Interviewer: How does a binder grip a site that combines an exposed strand edge, a hydrophobic patch and many acidic side chains? The target is a PepSY-like domain-containing protein from Capnocytophaga, perhaps just one domain of it.

Its sequence: AAMAQDDVQITFDKLPAKDEGIVKAYSPKDDVQITFDELPAKAQSFVKTHFPKEEVASVWKDTEMLRVEDYTVALSNGTKVEFLPNGEWKEIKKSRGSEIPAKIIPNGIAQYVSQNYSGHPIKKISKERNGYEVELIGGTYLEFSRNGKFLRIGD

The starting 65-residue minibinder: MITMILTDRQLVRFYRRLFRRLARRLRRRGKSRRAARREARRILDRFRPGGNQEAIIAAKKALAQ

Co-folded model of the target and the binder:
């Protein structure tokens, strides 16, 4: 329902060639809402394990050229969890009224933040191939190795 | 020239999709997630589509949430 809506016409006149393909390839079907059960089993288990008391508000599948690029789970408390196509988590962002479960955060990262940035909880944690990127409440951005060792303040 | 006719909701999803694709490409080129997202945001801010500017501004603002 919601088929009758005011339409907005937009026009892109001078796109760089590298960006033109992205705009031309846009399809409403590339970013679709799916059910929780359609997530990879590993992602389903992750959500059930770490967020057992939170309701799932929505689940989204992001595809490009018919290939899944990631999944996003939005919880009712405002937390968002992004997953790789294989179901591994890659990013968790909390809302102001929630916390990222401590078991998800590598101990070295948690210790560094508590010792050096007391009062600035982790707002977002991203798992990358070469380590972790952490954003704190207050805007500070930190980079850590795969082992959870502090590397640098990010920019 | 690319012209699209979208509902307000579709416009927000369009910008979200475009942002995510830009950031993804930047990450594949070696940028951190934060750097990629910051640069993708700057690229999107340089896009100046014609059309309803209030709707475009609202969609870009909704993306930041």
């Amino acid at each position: 329902a919601a088929m009758a809506q005011d339409d907005v016409q937009i026009t892109f006149d001078k796109l760089p060639a590298k960006d033109e393909g992205i705009v031309k390839a846009y399809s409403p079907k590339d970013d679709v809402q799916i059910t929780f059960d359609e997530l990879p089993a590993k992602a389903q288990s992750f959500v059930k394990t770490h967020f057992p008391k939170e309701e799932v508000a929505s689940v989204w599948k992001d595809t490009e050229m018919l290939r899944v690029e990631d999944y996003t789970v939005a919880l009712s408390n405002g937390t968002k969890v992004e997953f790789l196509p294989n179901g591994e988590w890659k990013e968790i962002k909390k809302s102001r009224g929630s916390e990222i479960p401590a078991k998800i955060i590598p101990n070295g990262i948690a210790q560094y933040v508590s010792q050096n940035y007391s009062g600035h909880p982790i707002k977002k944690i991203s798992k990358e191939r070469n380590g972790y990127e952490v954003e704190l409440i207050g805007g500070t951005y930190l980079e850590f190795s795969r082992n959870g060792k502090f590397l640098r303040i990010g920019d | 020239m690319i012209t699209m006719i979208l509902t307000d909701r579709q416009l927000v999803r369009f910008y979200r999709r475009l942002f995510r694709r830009l950031a993804r490409r930047l990450r594949r080129r070696g940028k951190s997630r934060r750097a990629a997202r910051r640069e993708a945001r700057r690229i999107l801010d340089r896009f100046r589509p014609g059309g309803n500017q209030e709707a475009i501004i609202a969609a870009k603002k909704a993306l930041a949430q």

Designer: It starts by pairing a strand with that edge and laying an arginine-rich helix across the patch and the acids. All structures and binding changes here are computed, not observed. Each step edits the template, the best binder so far.

Interviewer: Take I to K at position 5, D to M at 8 and P to M at 49. I5 touches target D7, D8 grazes D6 and V8, and P49 touches F12. These would impair recognition: true?

Designer: Not true; predicted recognition stays steady. K5 adds target Q9, and both methionines keep the old contacts.

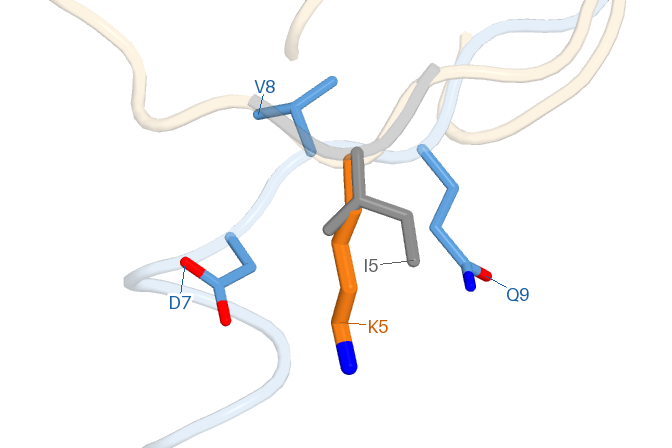
I to K at binder position 5 near target D7, V8 and Q9, with the old side chain gray, the new orange and target residues blue. In every panel, a dashed line is a polar contact in that particular model; some don't hold up in repeat predictions, and the text doesn't count them.

Interviewer: Try F to M at position 14 and G to D at 50. F14 touches target I10, F12, V23 and Y26; G50 pairs with T11's backbone. A stronger binder?

Designer: No, it is predicted to bind about as well. M14 retains only target F12 and Y26. D50 keeps the pairing, though near the like-charged D13.

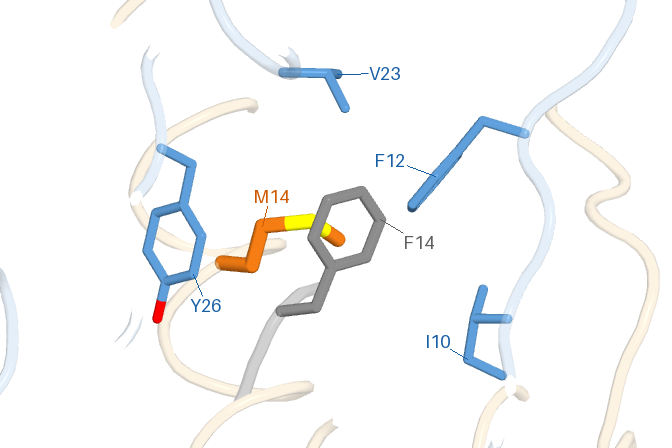
F to M at position 14, with target I10, F12, V23 and Y26.

Interviewer: Classify M to F at position 4 with R to Y at 46. M4 pairs with target I10 and touches F12; R46 has no lasting partner.

Designer: Unchanged, as modelled. The binder shifts, F4 adds target V23, Y26 and P28, and Y46 reaches D13 through P16. Binder R17 loses several contacts, perhaps offsetting that.

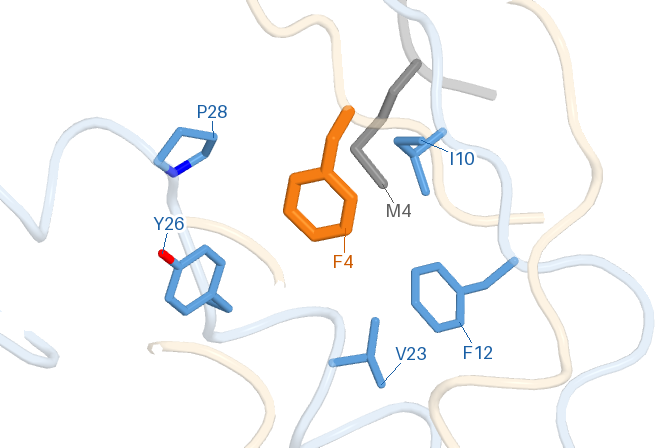
M to F at position 4, with target I10, F12, V23, Y26 and P28.

Interviewer: Do R to K at position 20, R to Y at 46 and G to D at 50 undermine the template? R20 forms salt bridges with target D62 and D70, R46 is free, and G50 pairs with T11.

Designer: No, they build on its predicted binding, and all are kept. The binder repositions: K20 bridges target E82 and E91, Y46 bonds to D13's backbone and meets L15 and P16, and D50 pairs with Q9. The last two edits gave no gain earlier, so the combination may matter.

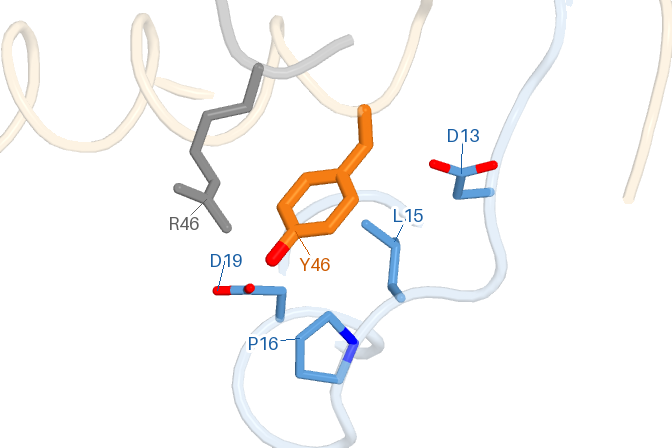
R to Y at position 46, old binder overlaid on the new pose, with target D13, L15, P16 and D19.

Interviewer: Do M to H at position 4 and F to Y at 14 hurt or help? Both old residues touch target I10 and P28, and F14 also Y26.

Designer: Neither, by prediction. Those contacts survive and Y14 adds target F12, suggesting the patch tolerates some polarity.

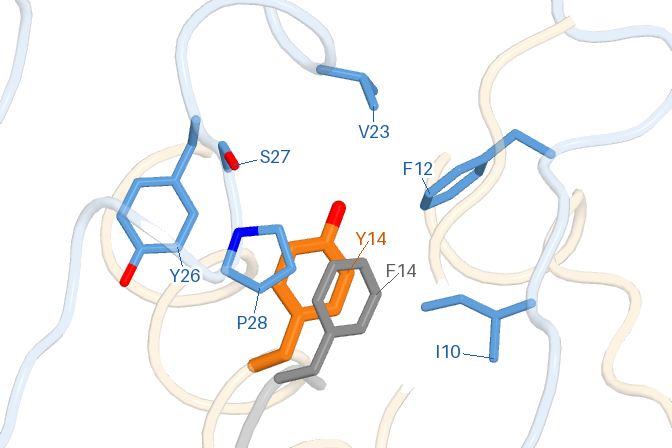
F to Y at position 14, with target I10, F12, V23, Y26 and P28.

Interviewer: Suppose we swap M to I at position 1 and R to Y at 42. M1 touches target T11; R42 bridges D19 but sits near K18. An upgrade?

Designer: More of a wash, computationally. I1 adds target D13, while Y42 sheds an attraction and a repulsion that may cancel.

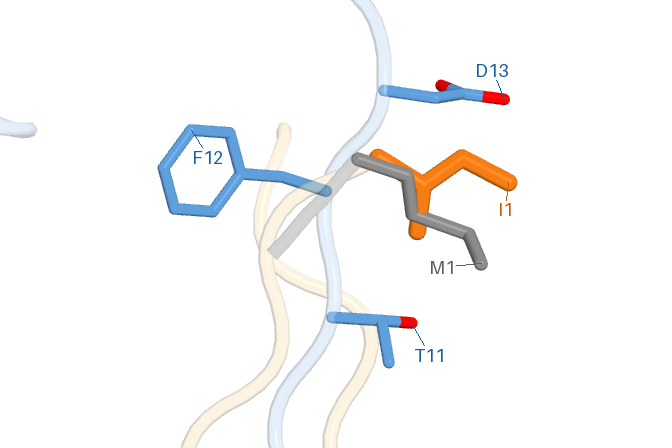
M to I at position 1, with target T11, F12 and D13.

Interviewer: Take R to N at position 21, R to L at 27 and G to A at 51. R21 engages target Y26 and D62 through E64, R27 bridges E133, and G51 grazes D7. Recognition would suffer: true?

Designer: True, predicted recognition falls sharply, leaving no reliable placement. Lost salt bridges could explain it, as could removing a loop glycine.

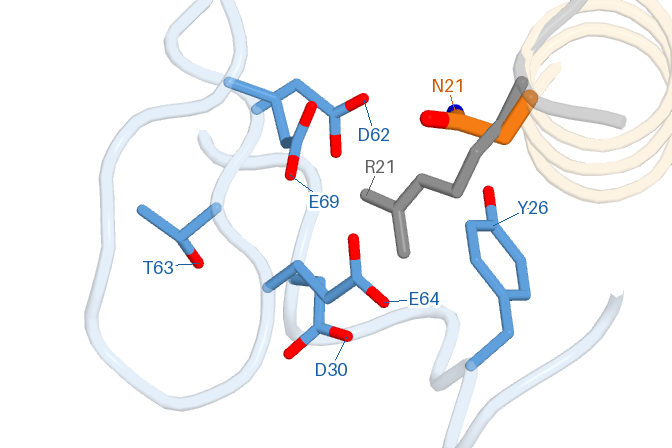
R to N at position 21, overlaid on the earlier pose, with target Y26, D62, T63 and E64.

Interviewer: Now R to N at position 24 and R to K at 25. R24 bridges target D70 and E82; R25 engages I22 and E64. Stronger?

Designer: No, expected binding is similar. K25 preserves its contacts while N24 loses both bridges, so those appear dispensable.

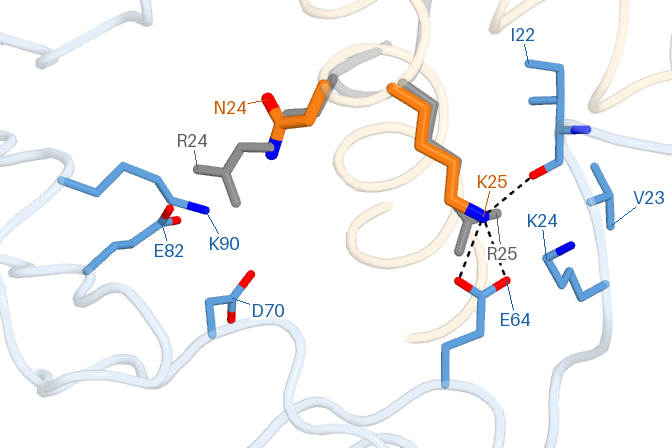
R to N at position 24 and R to K at 25, with target I22, E64, D70 and E82.

Interviewer: Classify M to E at position 4, R to E at 17 and D to N at 50. M4 touches target I10 and P28, R17 bridges D62 and D70, and D50 pairs with Q9.

Designer: Greatly decreased in the prediction, with no dependable pose. Plausibly E17 repels the target's acids and E4 puts charge against hydrophobic surface.

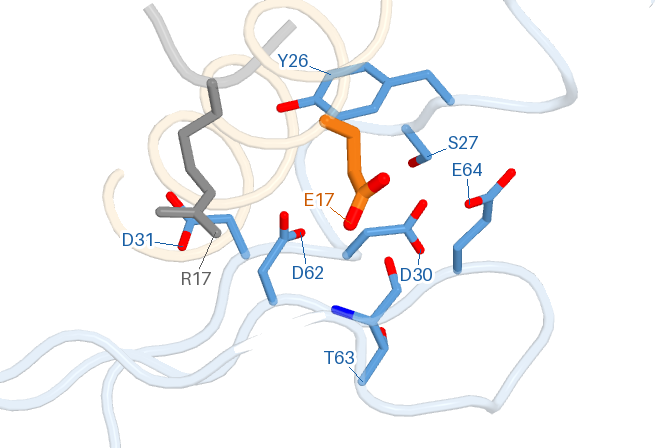
R to E at position 17, overlaid on the earlier pose, with target D30, D31, D62 and E64.

Interviewer: Do R to Y at position 13, L to I at 18 and D to M at 50 undermine the template? R13 bridges target D31 and touches W60, L18 touches Y26, and D50 pairs with Q9.

Designer: Yes, predicted binding drops, and the placement is uncertain. Losing the bridge may contribute, but no edit is isolated.

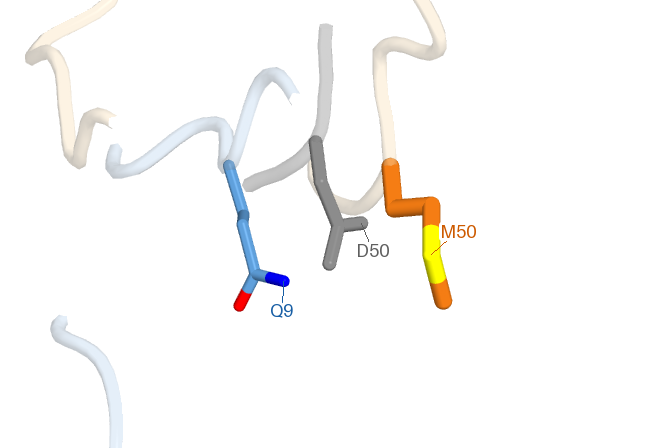
D to M at position 50, with target Q9.

Interviewer: Do F to M at position 14 and F to A at 47 hurt or help? F14 touches target I10, Y26 and P28; F47 touches I10, F12 and V23.

Designer: They help predicted binding and join the template. M14 keeps target Y26, A47 keeps I10 and F12, and binder I2 gains V23 and K24. Less bulk may let the patch repack.

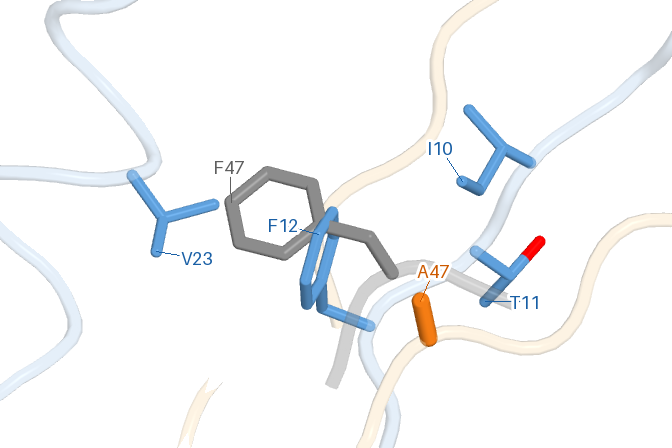
F to A at position 47, with target I10, T11, F12 and V23.

Interviewer: Would Y to F at position 15 with I to R at 56 be an upgrade? Y15 touches target I10, and I56 touches V8.

Designer: No, a predicted downgrade. F15 moves to target F12 and R56 makes no stable contact, so the strand's hydrophobic side chains probably lose cover.

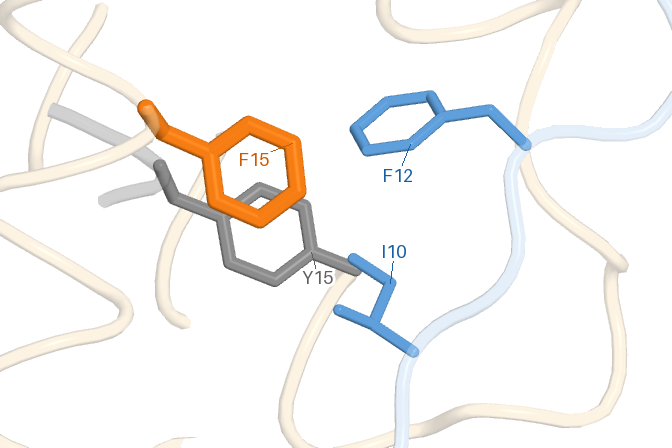
Y to F at position 15, with target I10 and F12.

Interviewer: Take L to A at position 11, which touches target V8, and I to R at 57, which has no regular partner. Recognition would be impaired: true?

Designer: Not true; modelled recognition improves, and both carry forward. A11 still touches V8 and R57 stays free. Binder N52 gains backbone pairing with target D7, and binder R28 bridges E69, so the benefit may be indirect.

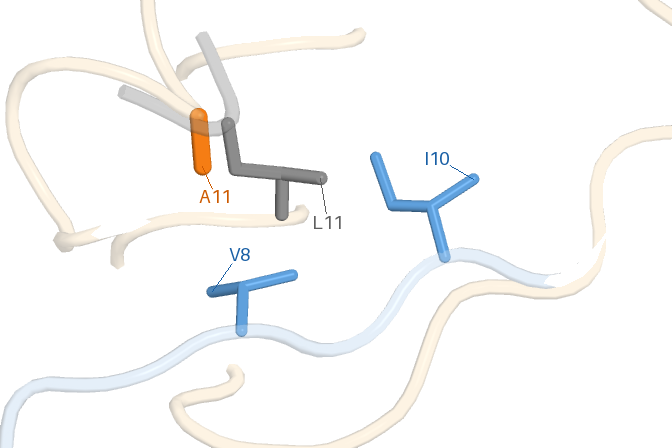
L to A at position 11, with target V8 and I10.

Interviewer: Try R to N at position 9 and Y to R at 46. R9 engages target Q33 and W60; Y46 covers K14, L15 and P16. Stronger?

Designer: No, predicted to be weaker. N9 disengages, likely too short. R46 bonds to target K14's backbone and keeps L15 but loses P16, which a ring may suit better.

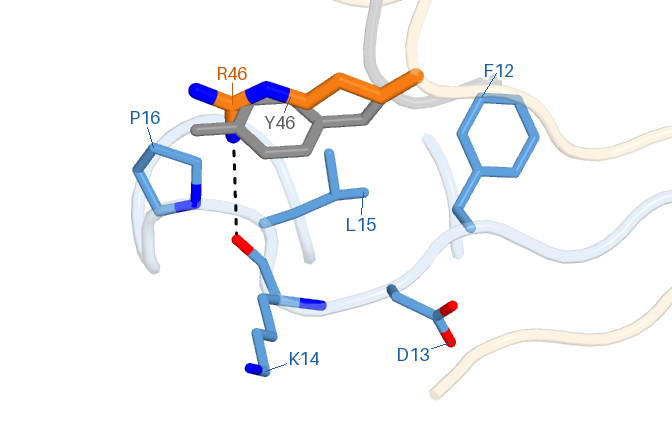
Y to R at position 46, with target K14, L15 and P16.

Interviewer: Classify M to F at position 4 with D to P at 8. M4 pairs with target I10 and touches V23 and Y26; D8 bonds to D6's backbone, near its like charge.

Designer: Increased, as computed, and both are kept. F4 adds target F12, and P8 rests on D6 without repulsion. F4 brought no gain earlier; perhaps the trimmed phenylalanines left it room, or proline steadies the helix start.

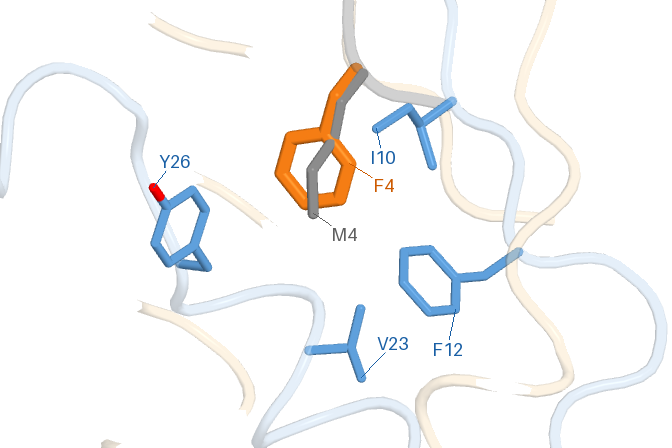
M to F at position 4, with target I10, F12, V23 and Y26.

Interviewer: Do L to M at position 44 and G to A at 51 undermine the template? L44 touches target F12; G51 grazes M3 and D7.

Designer: Yes, predicted binding falls steeply. M44 keeps F12 and A51 touches nothing consistently, which explains little. Both steps with A51 fare very poorly, hinting that this loop needs glycine's flexibility.

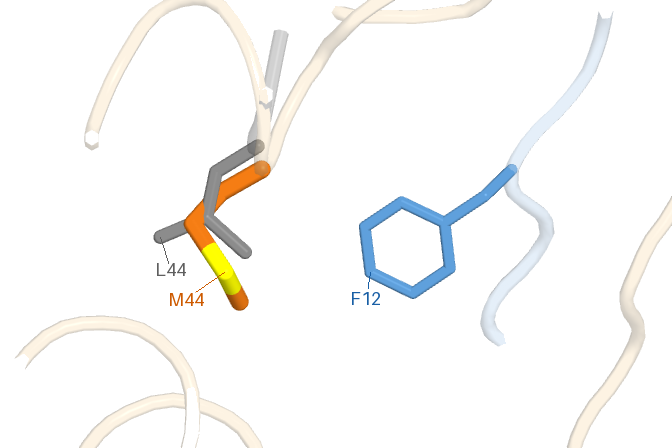
L to M at position 44, with target F12.

Interviewer: Do I to V at position 5 and R to H at 21 hurt or help? I5 touches target M3; R21 bridges D30, D62 and E64.

Designer: They hurt, by prediction. V5 keeps M3, but H21 turns to target I22, A25 and Y26. Shorter and mostly neutral, histidine probably cannot replace those bridges.

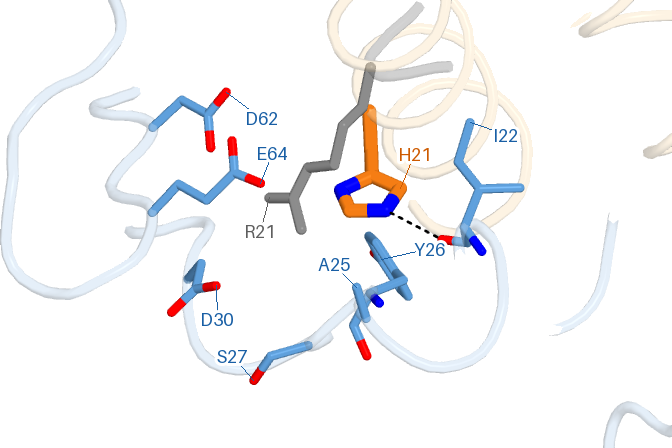
R to H at position 21, with target I22, A25, Y26, D30, D62 and E64.

Interviewer: Which design is best overall?

Designer: The template that gained F4 and P8, predicted to bind far better than the start, with a confidently modelled interface.

Its sequence: MITFILTPRQAVRMYRRLFKRLARRLRRRGKSRRAARREARRILDYARPDGNQEAIRAAKKALAQ

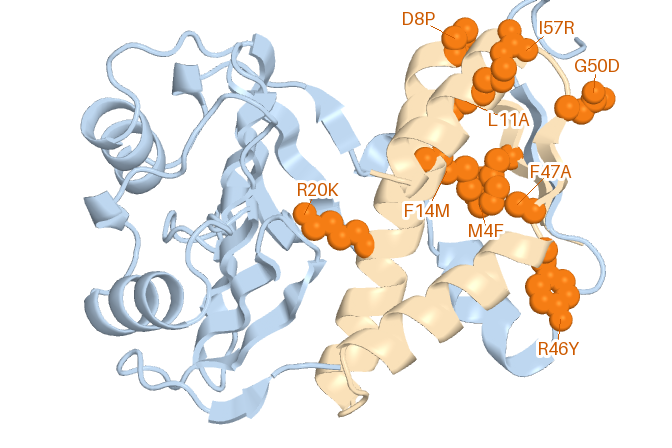
The final complex, target pale blue and binder pale orange, with side chains changed from the start as orange spheres.

Interviewer: What does this target want?

Designer: The predictions favor backbone pairing on both sides of target residues 7 to 12, through binder positions 2, 4, 6, 48, 50 and 52. They favor balanced hydrophobic bulk over that strand and target V23 and Y26: a ring at binder position 4, methionine at 14, and alanines at 11 and 47. Binder Y46 suits target L15 and P16, and proline at 8 avoids a like charge beside D6. Long positive side chains at binder positions 13, 17, 20 and 21 meet the acids.

Since edits came in groups, the cautions are inferences: avoid charge at binder positions 4 and 56, an acid at 17, shortening R9 or R21, and replacing G51.